Interface mutations in a nanobody directed at a YgjP-like metallopeptidase domain

The target was the YgjP-like metallopeptidase domain-containing protein of Candidatus Nitrosarchaeum limnium.

Target sequence: MPYLGKNYDLKIMLSDYQNSILFTNNEFQVTVTRKKPSKKAIEEIYQNWLLESARKLFQNKTKKLAKKLSISQPKIIIKNLKNKWGSITANNIVTLNQNLAKAPSDVIDYVILHELCHVKIKEHDHHFWNYVKKFMPNYHDKVRWLELHSKQIV

Starting nanobody, numbered sequentially along the chain: EVQLVESGGGLVQAGGFLRLSCELRGSFFDYFAMAWFRQAPGKEREFVAGMTGSGKSKEFVKGRFTISRDNAKSTVYLQMSSLKPEDTAIYFCARLGPLGYGYSEESFAYWGRGTQVTVSS

All structures and binding effects described here were computed and still await experimental testing.

The first mutant, L99E+Y101R, was predicted to impair binding. In the starting nanobody's CDR3, L99 made a backbone hydrogen bond with target W85 and lay against G86, Y110, V111, H114 and E115. Binder Y101 rested on target N83, K84, W85, S150 and V154, and hydrogen-bonded to N97 and the backbones of L81 and N83. The mutant could not be placed reliably, but burying charges at these sites was plausibly costly.

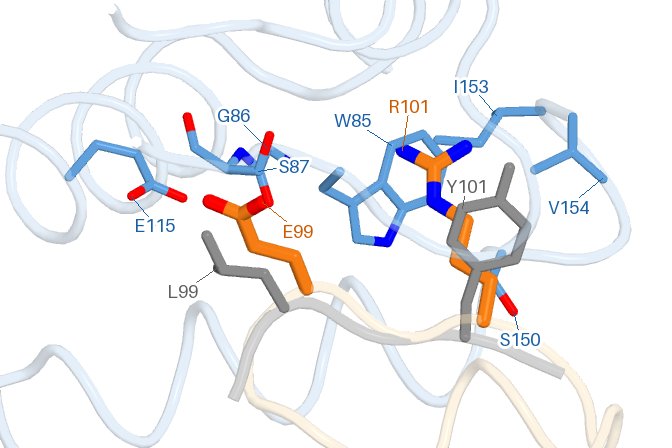
L99E+Y101R overlaid on the earlier pose near target W85, E115 and V154, with old side chains gray, new ones orange and target residues blue. Dashes in these pictures mark polar contacts in a single prediction; a bond that most other predictions lack is treated as absent in the text.

Y101M alone also gave weaker predicted binding than the starting design. Its pose was uncertain, although a flexible methionine may have been a poor substitute for the flat ring beside target K84 and W85.

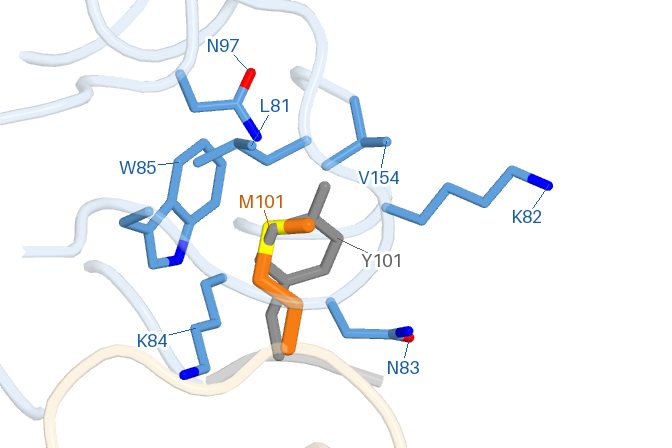
Y101M beside target N83, K84, W85 and N97.

Y31W+Y101R was disfavored by the calculation. It enlarged a CDR1 residue that had touched target H140 and again put arginine at position 101. No dependable complex emerged, and neither mutation could be blamed individually.

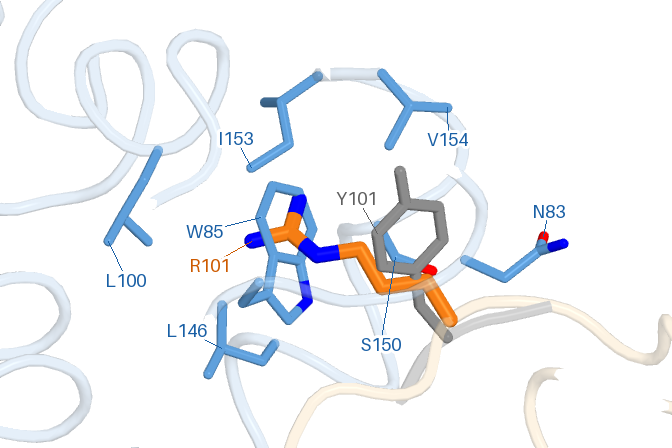
Y101R overlaid on the earlier pose near target W85, S150 and V154.

Predicted binding was weaker for F32R+L99F. F32, in CDR1, had rested against target W129 and V143. Arginine may have suited that nonpolar patch poorly, or phenylalanine may have crowded the leucine site, but the model was too uncertain to decide.

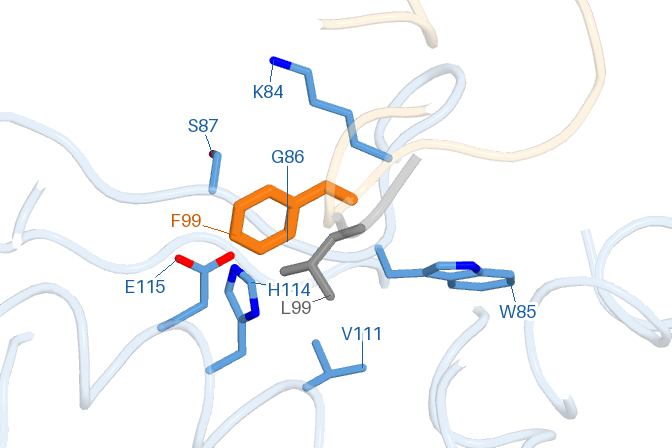
L99F overlaid on the earlier pose near target W85, V111 and H114.

T52D+L96Q was predicted to impair binding. T52, in CDR2, had lain against target E147, whereas L96 in CDR3 had no persistent contact. Repulsion between aspartate and E147 was a possible cause, with no reliable pose to confirm it. The starting design remained the running best.

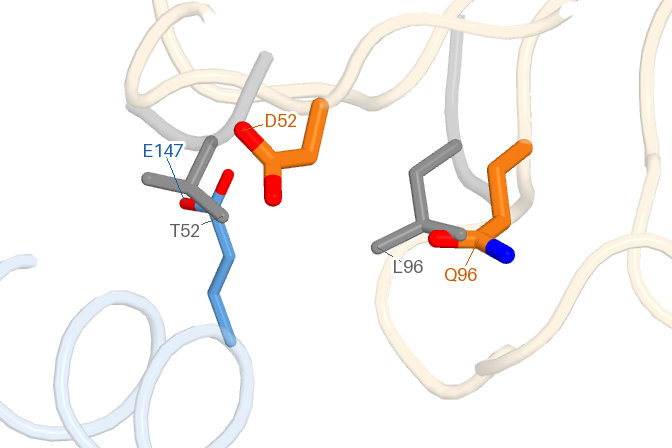
T52D+L96Q shown with target E147.

With F28T+K56N, predicted binding was much stronger. F28, in CDR1, had leaned on target W129, but the smaller, polar threonine kept no regular contact, and CDR2 position 56 had none before or after. The contacts therefore did not explain the gain or assign it to either mutation. Both were carried forward in the new running best.

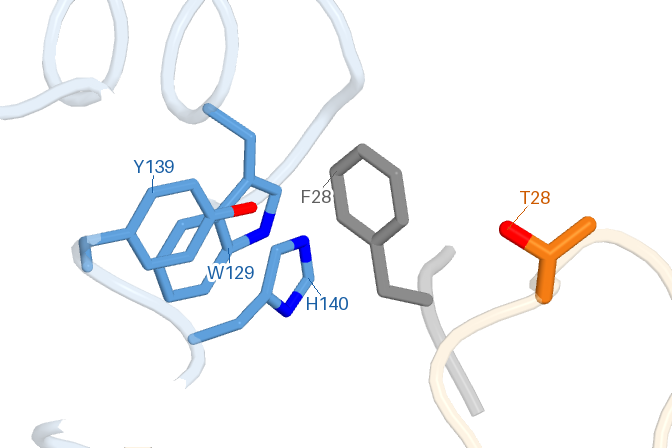
F28T near target W129, Y139 and H140.

Against this background, L99Y+S104L was heavily disfavored by the calculation. S104, in CDR3, had only grazed target N83, while L99 had been closely surrounded. Tyrosine may have been too bulky there, though the mutant had no trustworthy pose and S104L could have contributed.

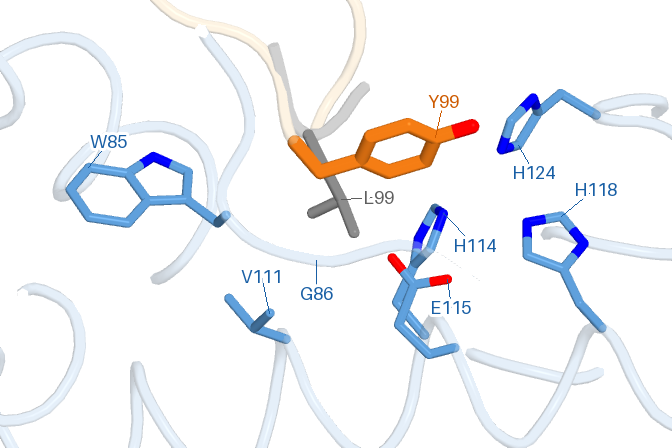
L99Y among target W85, V111, H114 and E115.

L99I alone made predicted binding far weaker, and the nanobody could no longer be placed with confidence. Isoleucine matches leucine in size and hydrophobicity but branches closer to the backbone. The site around target V111 and H114 thus appeared to select for leucine's particular shape.

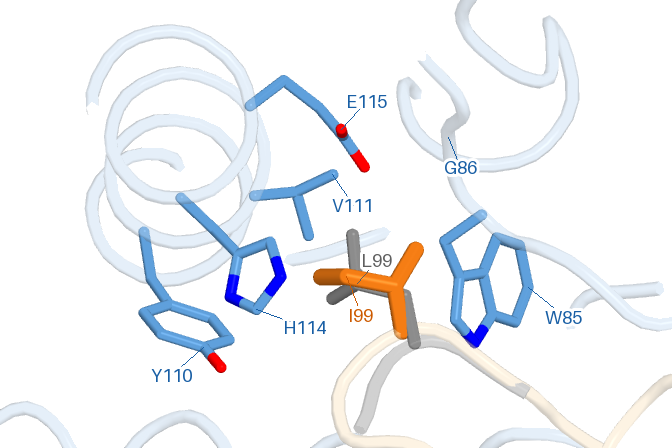
L99I among target W85, G86, V111 and H114.

F29L+L99R was predicted to impair binding severely. In the running best, F29 of CDR1 lay against target H140. The new contacts were unresolved, but a long, charged arginine seemed an unlikely fit for a site that had not accommodated even isoleucine.

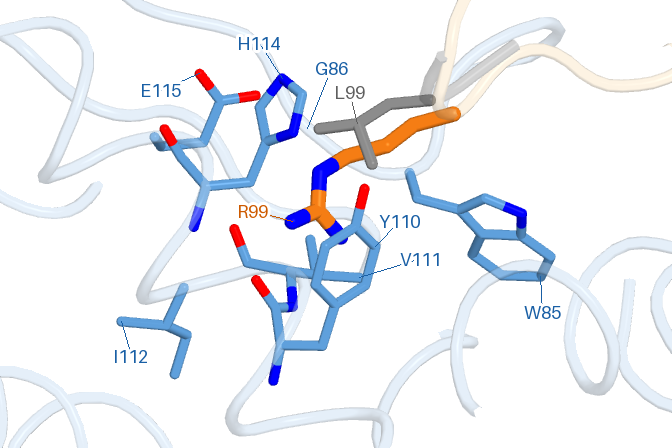
L99R overlaid on the earlier pose near target Y110, V111, H114 and E115.

Y101V weakened predicted binding. Valine kept the backbone hydrogen bond with target N83 and still touched N83, K84, W85 and V154, but lost the contact with S150 and the hydrogen bonds to L81 and N97. Elsewhere, binder S107 gained a bond to the N83 backbone, and binder S54 lost one to E147. The short side chain apparently filled too little of the site.

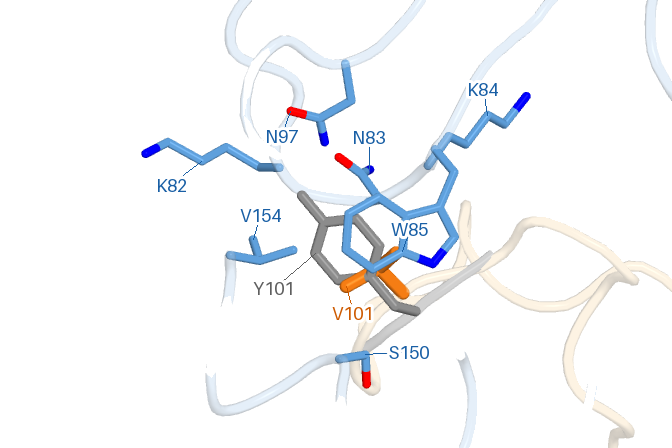
Y101V beside target W85, N97, S150 and V154.

F29L+Y101F left predicted binding essentially unchanged and was not retained. Phenylalanine preserved the ring's packing and the backbone bond with target N83, and added contact with K82, while the bonds to L81 and N97 disappeared. Binder L29 no longer engaged target H140, and binder F32 lost contact with V143. Set beside Y101V and Y101M, this suggested that the ring mattered more than its hydroxyl, unless the two mutations offset each other.

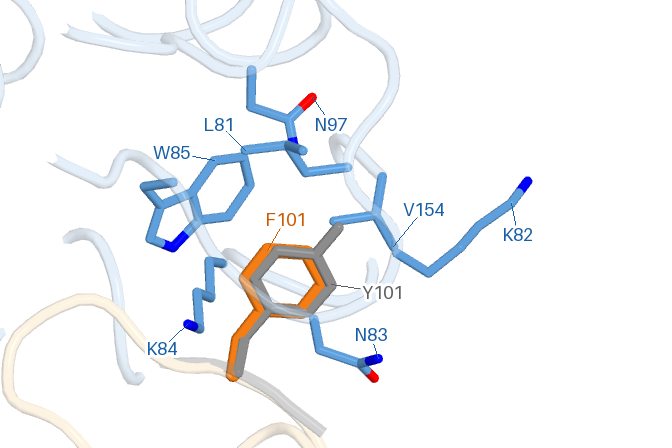
Y101F beside target L81, K82, W85 and N97.

The calculation disfavored Y31H+S104G. Y31 had by now only brushed target R144 and E147, and histidine made no lasting contact, while glycine grazed N83 as serine had. Binder F32 lost contact with V143, and binder Y101 gained a backbone hydrogen bond to N83. These small shifts offered no clear explanation, although glycine might have loosened CDR3.

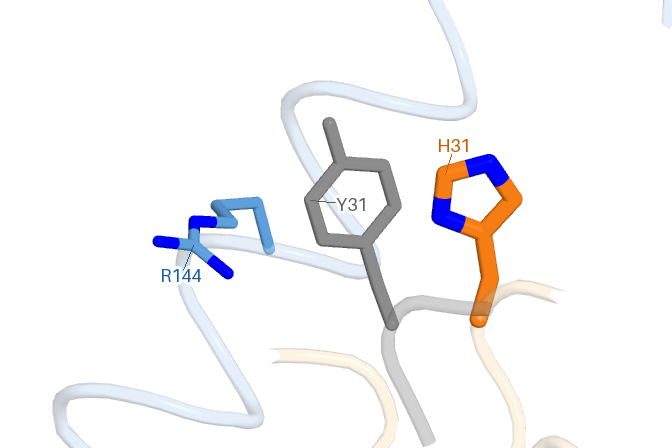
Y31H near target R144.

Y31N+F32L was about neutral for predicted binding, so the running best stood. Asparagine remained at the fringe of target R144 and E147, leucine touched V143 more lightly than phenylalanine had, and binder G53 lost its backbone bond to E147. Neither of these CDR1 rings appeared essential.

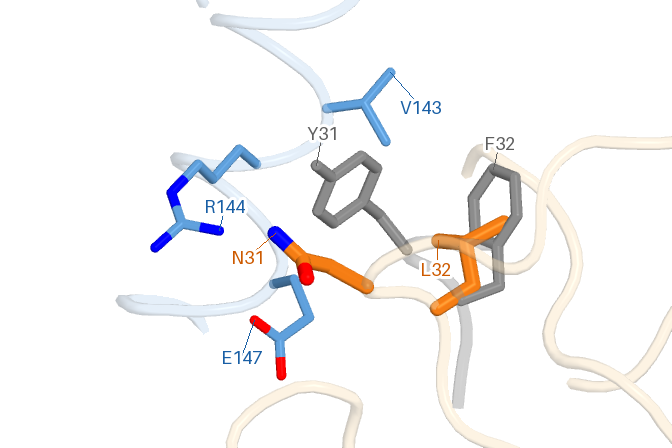
Y31N+F32L near target V143, R144 and E147.

Predicted binding was far weaker for L99I+Y101E, which yielded no credible pose. L99I had already caused a large loss alone, so any added cost of exchanging the ring at position 101 for a carboxylate could not be separated.

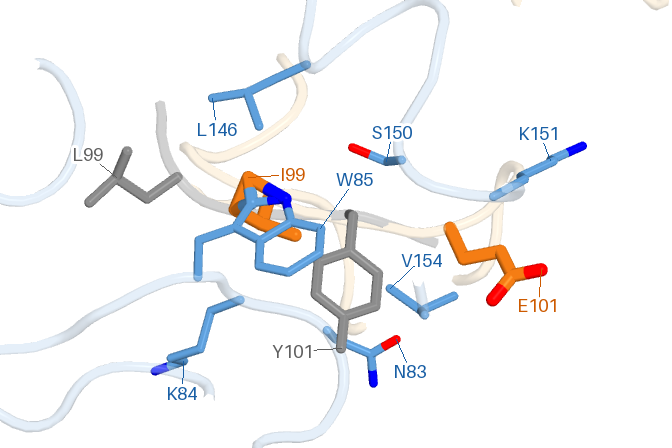
L99I+Y101E with target K84, W85, S150 and V154.

P98Q+Y101H was strongly disfavored by the calculation. P98, in CDR3, had sat against target H114, H124 and W129. Glutamine added length and polarity there, while histidine offered a smaller, more polar ring at position 101. Either could have disturbed the loop's fit, and the uncertain pose did not distinguish them.

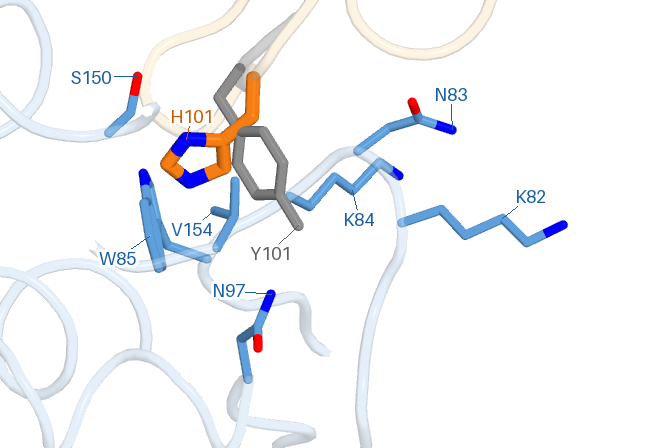
Y101H overlaid on the earlier pose near target N83, W85 and N97.

P98G was predicted to improve binding and joined the running best. Glycine only skimmed target Y110, H114, H124 and W129, and binder Y101 lost its hydrogen bond to N97, so the contacts did not account for the gain. Removing proline's backbone constraint may have let the neighboring L99 settle with less strain.

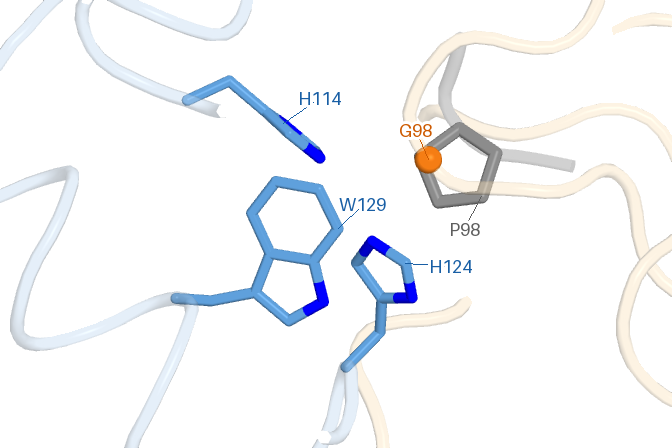
P98G near target H114, H124 and W129.

The best design overall was F28T+K56N+P98G. Its predicted binding was far stronger than that of the starting nanobody, and its interface was modelled with moderate confidence.

Final sequence: EVQLVESGGGLVQAGGFLRLSCELRGSTFDYFAMAWFRQAPGKEREFVAGMTGSGNSKEFVKGRFTISRDNAKSTVYLQMSSLKPEDTAIYFCARLGGLGYGYSEESFAYWGRGTQVTVSS

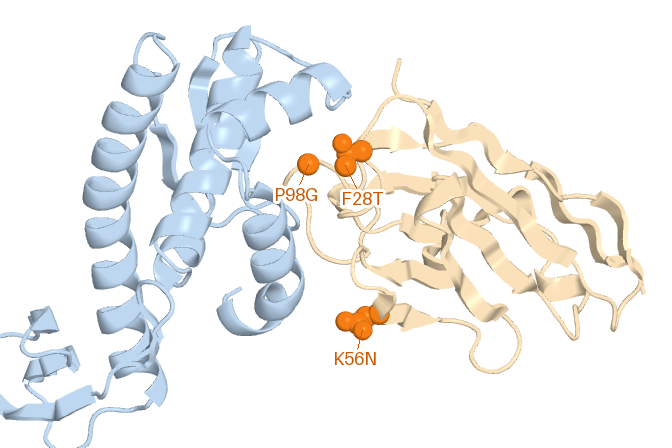
The final complex, with the target pale blue, the binder pale orange and the side chains that differ from the start as orange spheres.

Taken together, the predictions favored a binder anchored through CDR3, with L99 and Y101 forming backbone hydrogen bonds to target W85 and N83. Position 99 called for leucine, and position 101 for a tyrosine or probably a phenylalanine ring. In the final model, binder T52, G53 and S54 supported this core by hydrogen-bonding to target E147, and binder Y110 bonded to target E123 and H124. CDR1 covered target W129, H140 and V143, with T28 now touching W129.

The calculations also favored glycine at position 98 and the pairing of T28 with N56, and tolerated the smaller N31 and L32 together. They argued against replacing L99, even with isoleucine, and against a nonaromatic residue at position 101. Less firmly, since the evidence came from double mutants, they discouraged arginine at position 32 and an acidic side chain at position 52, facing target E147.